Biochemist: This site poses a mixed problem: a greasy strand surface of aromatic and aliphatic side chains, with an arginine set among them and polar loops around the edge. A binder has to bury the grease, answer the positive charge and still satisfy the rim. The target is the bacterial ThiamineS protein, and the binder is a nanobody. Residues are counted sequentially along each chain.

Target, ThiamineS protein: MDVLIPTPLHSYTGSPRVQAHGETLSGLLDDLDRQFPGIRFRIVDEQNRMRPNMRCFVNNAAVFDLGLPLKESDEVVIVQALSGG
Starting nanobody: QVQLVESGGGLVQAGDSLTLSCAASGRTLGDYQFGWFRQHPGKEREFVASINWKDGRTYYADSVKGRFTISRDDVKNMVYLQMNSLKPEDTAVYYCAALRLRRDGDGFSFDEYWGQGTQVTVSS

The two are predicted to dock like this:
């Protein structure tokens, strides 16, 4: 499935858009980390919570549960906001 | 800008039901996903339930699945959380939130608004 990568993480992926797979959002993040080592930790913390300035949208809907089931037709957008404003 | 006001909290006994309401006001409410979060004393805010305003799809945390139901009234701009079979572990401050994805040129950002919270206390 298509995954849109926020600009600050392009140093890991080399591209704003990558292909990744997973039966859940957590599995998708694991697949991303296999392809681009270290990227998962930039998105979630050690307790598997999204970092305060990070959000994930699946088909334009915000997702807070890493156990959310995914389909290959889904579009995943990872967003990093500038905090404080 | 979006404003959210929660109501309906209170003290109930274990096994009771309670309905929380979130009154939303502002522009472009139809672009937002709405949800309920809760904060236990001394802990971080955790996800409870959400509803996509456009398609009505709902999502629930495992700890509330089958007991809580999120719904909306788009005429009144209200979001509700029906809480059944309440347990002492459900004791928390409940917050309503609104989120949307924003496209800004070649980038993305998001908008996020929160209510003031409403206390729910479940005694045994």
């Amino acid at each position: 499935m298509d995954v849109l990568i926020p600009t600050p993480l392009h140093s890991y992926t080399g591209s704003p858009r990558v292909q990744a797979h997973g039966e859940t959002l957590s599995g998708l993040l694991d697949d991303l980390d296999r392809q681009f080592p270290g990227i998962r930790f930039r998105i979630v913390d050690e307790q598997n919570r999204m970092r305060p300035n990070m959000r994930c949208f699946v088909n334009n809907a915000a997702v807070f549960d890493l156990g959310l089931p995914l389909k290959e037709s889904d579009e995943v957008v990872i967003v990093q906001a500038l905090s404080g404003g | 800008q979006v404003q959210l006001v929660e109501s309906g909290g209170g003290l109930v006994q274990a096994g009771d039901s309670l309905t929380l309401s979130c009154a939303a006001s502002g522009r472009t409410l139809g672009d937002y996903q709405f949800g309920w979060f809760r904060q236990h004393p001394g802990k971080e805010r955790e996800f409870v339930a959400s509803i996509n305003w456009k398609d009505g799809r709902t999502y629930y945390a495992d700890s509330v699945k089958g007991r809580f139901t999120i719904s909306r009234d788009d005429v009144k701009n209200m979001v509700y959380l029906q809480m059944n079979s309440l347990k002492p572990e459900d004791t928390a401050v409940y917050y309503c939130a609104a989120l949307r994805l924003r496209r800004d040129g070649d980038g993305f950002s998001f908008d996020e608004y929160w209510g003031q919270g409403t206390q729910v206390t479940v005694s045994s």

Structural biologist: Nothing here was measured at the bench; the structures and the effects on binding are all computational predictions. In the starting model, the binder's CDR3 does most of the work. L101, F108 and F110 cover the target's F57, V77 and V79, while E112 forms a salt bridge with the target's R55. Q33 in CDR1 hydrogen-bonds to the backbone of the target's A62, and framework F37 and F47 sit against its F64.

Biochemist: The first step changes three CDR3 residues together: L99I, L101I and F110Y. Two swap one aliphatic shape for another, and the third adds a hydroxyl to an aromatic ring. What happens?

Structural biologist: The modelled interface improves, so all three mutations enter the parent sequence. L99 had only marginal contact, whereas I99 rests against the target's F57, A62 and F64. I101 keeps F57 and V77 and adds N60. Y110 holds the same neighbors as F110: R55, F57, V79 and A81. The branched isoleucines may simply fit better, but the three effects can't be separated.

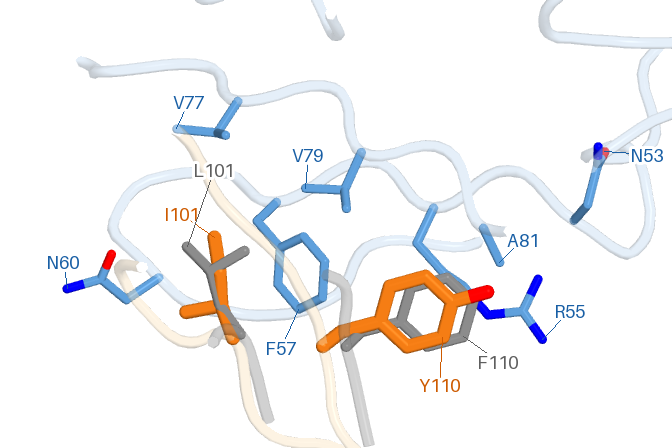
Close-up of F110Y and L101I, with the old side chains in gray, the new ones in orange and the target's R55, F57, N60, V77 and V79 among the residues in blue. Throughout, dashed lines are the polar contacts of just the one model drawn; the description keeps to bonds found in a majority of the models.

Biochemist: Next, S109W and Y110V are made together, putting a large aromatic beside a position that loses one.

Structural biologist: Predicted binding is weaker, and the parent sequence stays as it was. S109 had only grazed the target's V79, while W109 reaches L82. V110 still touches all four of Y110's neighbors, so the contact list alone doesn't explain the loss. A smaller, non-aromatic side chain probably covers them less fully, though W109 may share the blame.

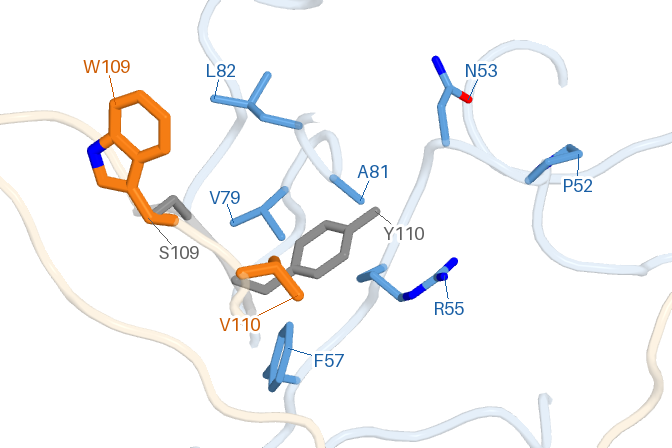
Close-up of Y110V and S109W near the target's R55, F57, V79, A81 and L82.

Biochemist: The same pair of positions now takes charges: S109D and Y110K.

Structural biologist: This is strongly disfavored by the calculation, and the pair is dropped. The model no longer places the binder reliably, so no new contacts can be read. Y110 had been covering F57, V79 and A81 beside the positively charged R55. A lysine there would plausibly suffer from both the greasy surroundings and the like charge, but D109 changed at the same time.

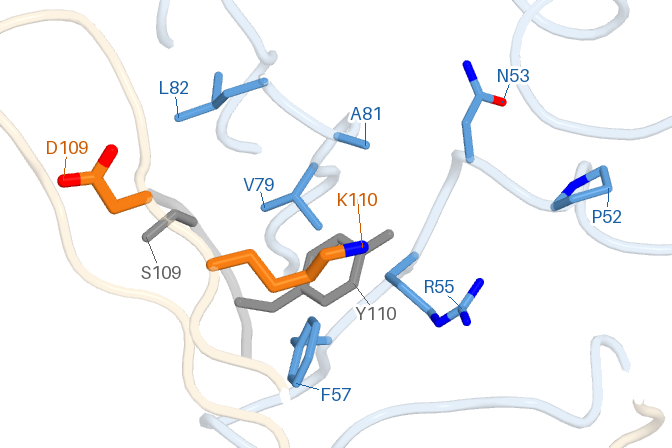
Close-up of Y110K and S109D near the target's R55, F57, V79, A81 and L82.

Biochemist: What about R100N, S109L and Y110N, which remove one charge, add one greasy side chain and replace the tyrosine with a small amide?

Structural biologist: The modelled interface deteriorates badly, so the parent sequence is unchanged. Its R100 only brushes the target's F57 and S109 only brushes V79; Y110 has the substantial contacts. Losing that ring for a small polar group is a likely contributor, but with no dependable pose the three mutations can't be ranked.

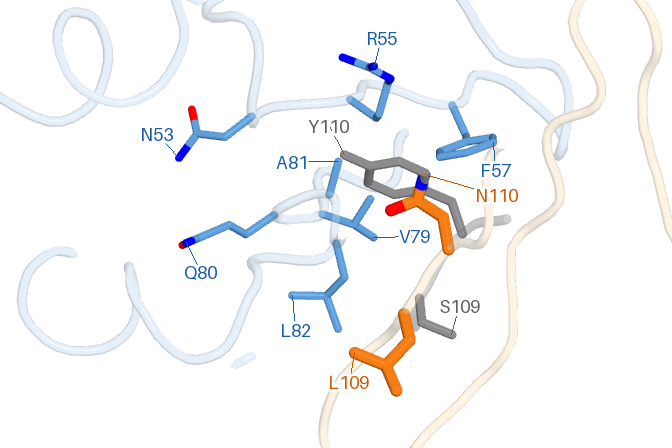
Close-up of Y110N and S109L near the target's R55, F57, V79, A81 and L82.

Biochemist: Another triple: I99F, R103L and Y110G. It enlarges one side chain, removes a charge and strips position 110 bare.

Structural biologist: Predicted binding is much weaker, and none of the three is kept. In the parent sequence, I99 lies against the target's F57, A62 and F64, Y110 covers its usual four residues, and R103 has no lasting contact. Glycine has no side chain to replace the tyrosine's, which probably hurts. Again the binding pose is unreliable, so I99F and R103L can't be cleared or blamed.

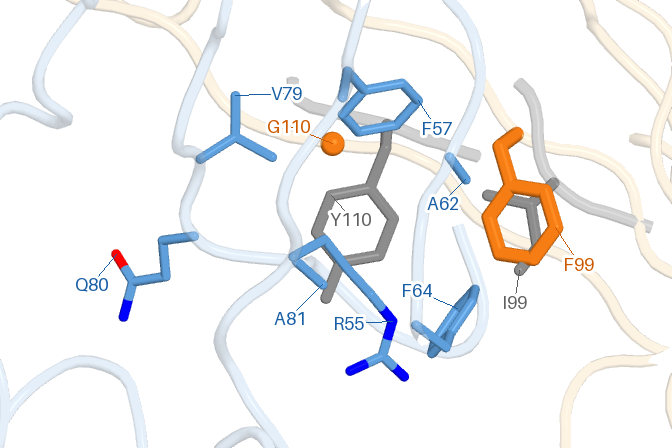
Close-up of Y110G and I99F near the target's R55, F57, A62, F64 and V79.

Biochemist: Now one mutation in CDR1 and one in CDR3: Q33M and Y110Q. One gives up an amide, the other gains one.

Structural biologist: The calculation disfavors the pair by a wide margin, and the parent sequence stands. Q33 had hydrogen-bonded to the backbone of the target's A62, which methionine's side chain is poorly suited to do. Y110Q gives up an aromatic ring over a largely hydrophobic patch. Either loss could matter, and without a trustworthy pose they can't be told apart.

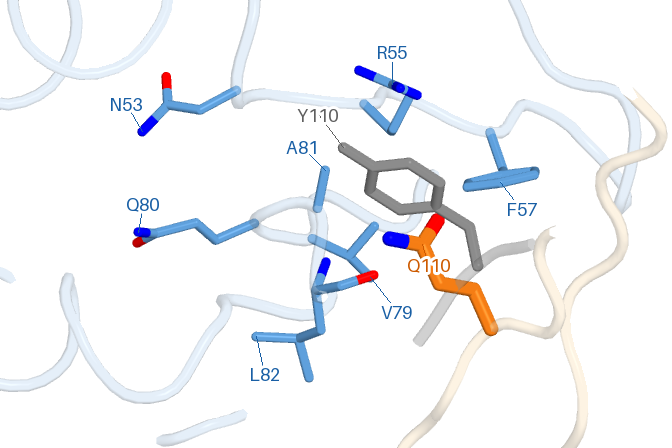
Close-up of Y110Q near the target's R55, F57, V79, A81 and L82.

Biochemist: I99P comes with Y110F, which restores the ring found in the starting sequence.

Structural biologist: The modelled interface deteriorates severely, and both mutations are rejected. F110 was already compatible with a modelled interface in the starting design, so suspicion falls on P99. Proline is rigid and may not suit the loop where I99 had met the target's F57, A62 and F64. That remains an inference, since P99 was not tested alone and no clear pose emerges.

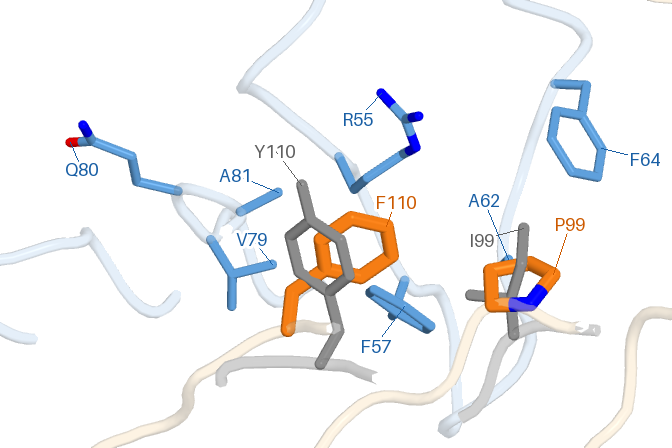
Close-up of Y110F and I99P near the target's R55, F57, A62, F64 and V79.

Biochemist: Here is a single mutation, F108Y, adding one hydroxyl further along CDR3.

Structural biologist: Predicted binding is essentially unchanged, and the parent sequence keeps F108. Both rings sit against the target's L4 and V77. The extra hydroxyl apparently costs nothing and earns nothing here.

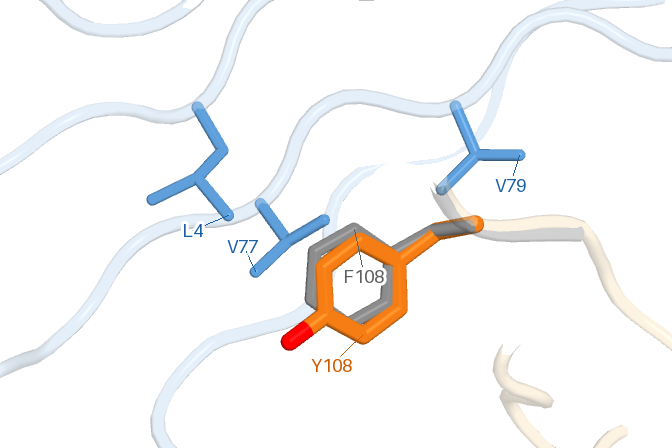
Close-up of F108Y near the target's L4, V77 and V79.

Biochemist: Then F108Y is combined with Y110P.

Structural biologist: The calculation disfavors this pair, so it goes no further. Y108 again holds L4 and V77, as it did alone without penalty, which points to Y110P. Yet P110 keeps all of tyrosine's contacts and adds the target's Q80, while the binder's E44 gains P52. The contacts therefore don't show the cost; losing the aromatic ring is a reasonable guess.

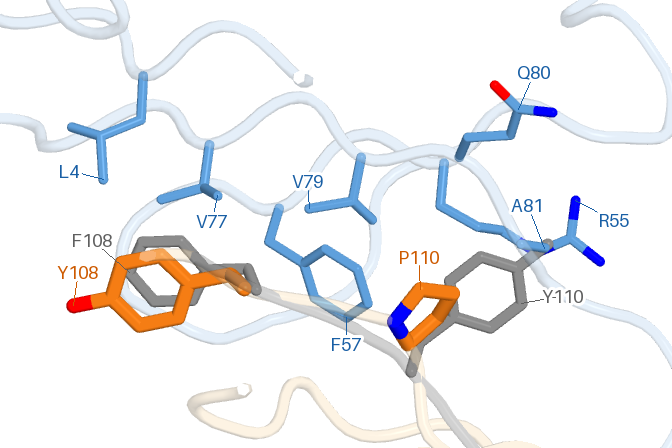
Close-up of Y110P and F108Y near the target's L4, R55, F57, V77 and V79.

Biochemist: F108L tests position 108 with a smaller, non-aromatic side chain.

Structural biologist: The modelled interface deteriorates, and F108 stays. L108 still touches the target's L4 and V77 and even adds V79, so its own contacts don't account for the result. The one visible loss is remote: Q33 no longer hydrogen-bonds to the backbone of A62. Whether that is cause or side effect is unclear.

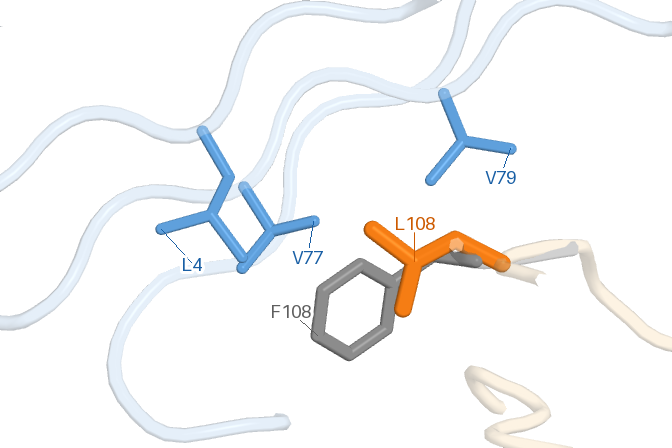
Close-up of F108L near the target's L4, V77 and V79.

Biochemist: Three CDR3 mutations follow: I99E, Y110H and E112R. The last reverses a charge.

Structural biologist: Predicted binding drops heavily, and the parent sequence is retained. E112 had formed a salt bridge with the target's R55; arginine would set two positive charges against each other. I99E also brings a charge to a spot lined by F57, A62 and F64. Both are plausible faults, but the pose is too uncertain to divide the damage among the three.

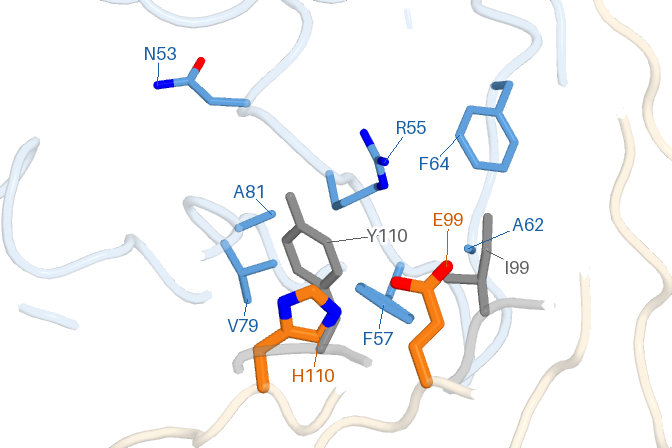
Close-up of Y110H and I99E near the target's R55, F57, A62, F64 and V79.

Biochemist: A cleaner look at that charge: E112V, accompanied by F108Y.

Structural biologist: The pair is strongly disfavored by the calculation and is not carried forward. Y108 keeps L4 and V77, and F108Y alone made no difference, so E112V is the probable culprit. The salt bridge to the target's R55 disappears, and V112 merely grazes G85. An uncharged side chain can't answer that arginine.

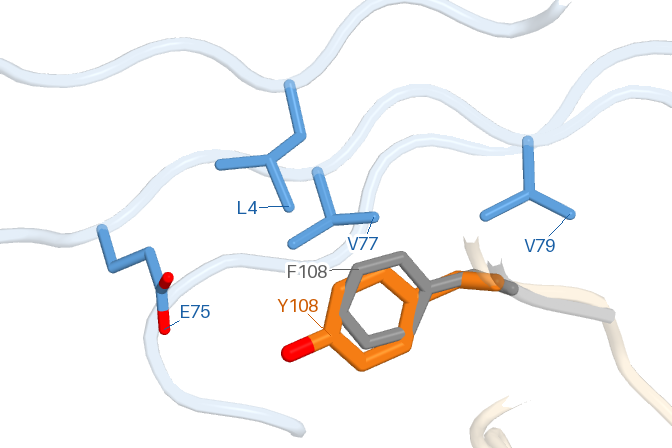
Close-up of F108Y near the target's L4, E75, V77 and V79.

Biochemist: G107E and F108P come next. One adds an acid where there was no side chain; the other swaps a ring for a compact proline.

Structural biologist: Predicted binding is stronger, and both mutations join the parent sequence. G107 had no lasting contact, but E107 hydrogen-bonds to the target's T7, at both side chain and backbone. P108 keeps V77 and gives up L4. Elsewhere, the binder's E46 forms a salt bridge with R49. The new polar contacts to T7 probably help, though P108's share is unknown.

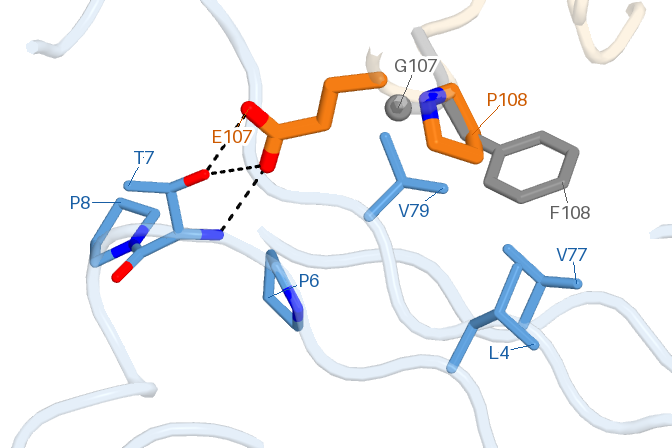
Close-up of F108P and G107E near the target's L4, P6, T7, P8 and V77.

Biochemist: Moving to CDR2, N52T replaces one small polar residue with another.

Structural biologist: The calculation sees no real difference, so N52 remains. Both side chains only skim the target's A61, which probably leaves little to gain or lose.

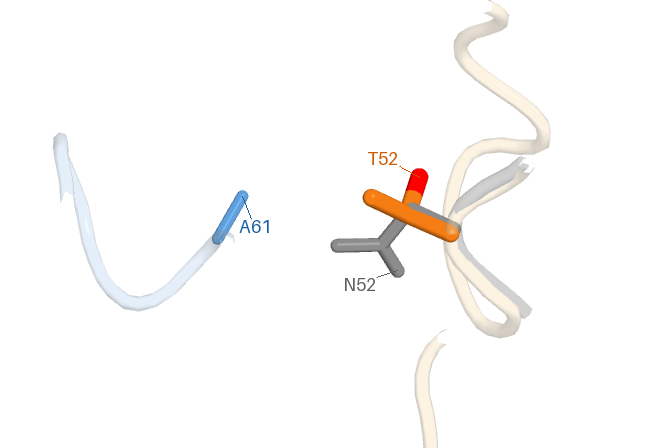
Close-up of N52T near the target's A61.

Biochemist: Also in CDR2, D55G removes a charged side chain altogether.

Structural biologist: The modelled interface improves, and G55 is carried forward. Neither D55 nor G55 has a lasting target contact, so any benefit is indirect. Nearby, the binder's W53 now rests on the target's N60 and A61. E44 settles against R49, while E46 loses its salt bridge to that same arginine. Glycine's flexibility may let the loop settle differently, but the contacts don't prove it.

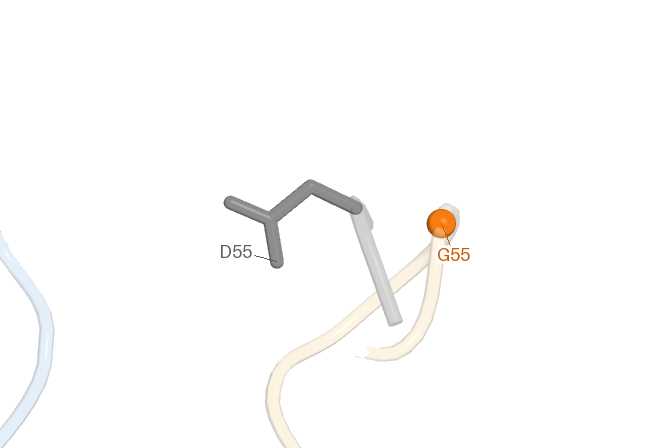
Close-up of D55G, where no target residue is close enough to be drawn.

Biochemist: I99W then puts the largest aromatic at position 99, on its own.

Structural biologist: Predicted binding is far weaker, and I99 stays. In the current parent sequence I99 touches the target's R55, F57 and A62; W99 keeps only A62 and picks up F64. The binder's D106 gains a salt bridge with R17 and contacts with L4 and P16, but E107 loses its hydrogen bond to the T7 backbone and E44 leaves R49. Tryptophan is probably too bulky here.

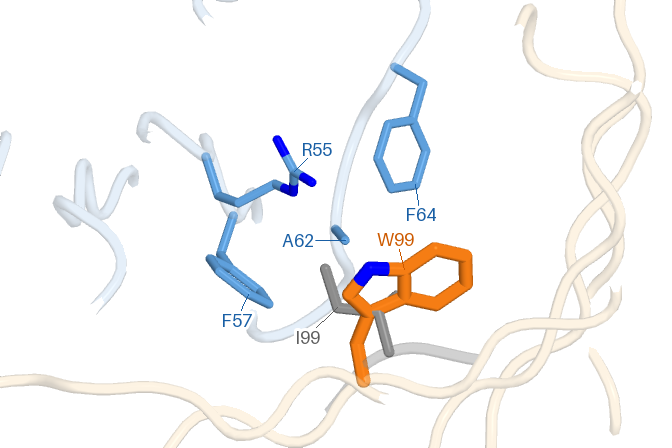
Close-up of I99W near the target's R55, F57, A62 and F64.

Biochemist: Where does that leave the sequence?

Structural biologist: The best design is the parent sequence carrying L99I, L101I, F110Y, G107E, F108P and D55G. Its predicted binding is far stronger than the starting design's, and its modelled interface is confident.

Final nanobody: QVQLVESGGGLVQAGDSLTLSCAASGRTLGDYQFGWFRQHPGKEREFVASINWKGGRTYYADSVKGRFTISRDDVKNMVYLQMNSLKPEDTAVYYCAAIRIRRDGDEPSYDEYWGQGTQVTVSS

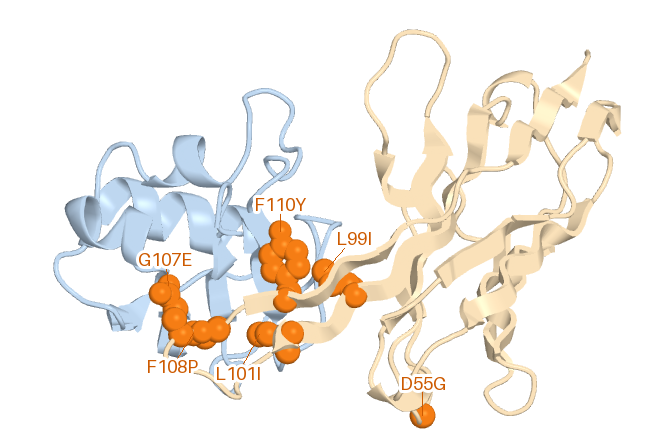
The whole final complex, with the target in pale blue, the binder in pale orange and the side chains that differ from the start as orange spheres.

Biochemist: So what does this target want from a binder?

Structural biologist: The predictions favor a hydrophobic CDR3 core with charges only where they have partners. I99 and I101 cover F57 and its neighbors. At 99, tryptophan alone fails badly; phenylalanine, proline and glutamate appear only in failed combinations. At 110, an aromatic over R55, F57, V79 and A81 looks best, with tyrosine in the final design, although most replacements came with other mutations.

Biochemist: And the polar positions?

Structural biologist: E112 should stay acidic to pair with the target's R55. E107 is favored for reaching T7, though it was tested only alongside P108. Position 108 accepts phenylalanine or tyrosine equally, disfavors leucine, and takes proline when E107 is present. Q33 is worth keeping for its hydrogen bond to the A62 backbone, and R103 for its modelled contacts with N60 and E75, though neither was tested alone. F37 and F47 cover F64, and W53 covers N60 and A61. What to avoid is an unpaired charge in the greasy center, a positive charge facing R55, or excess bulk at 99.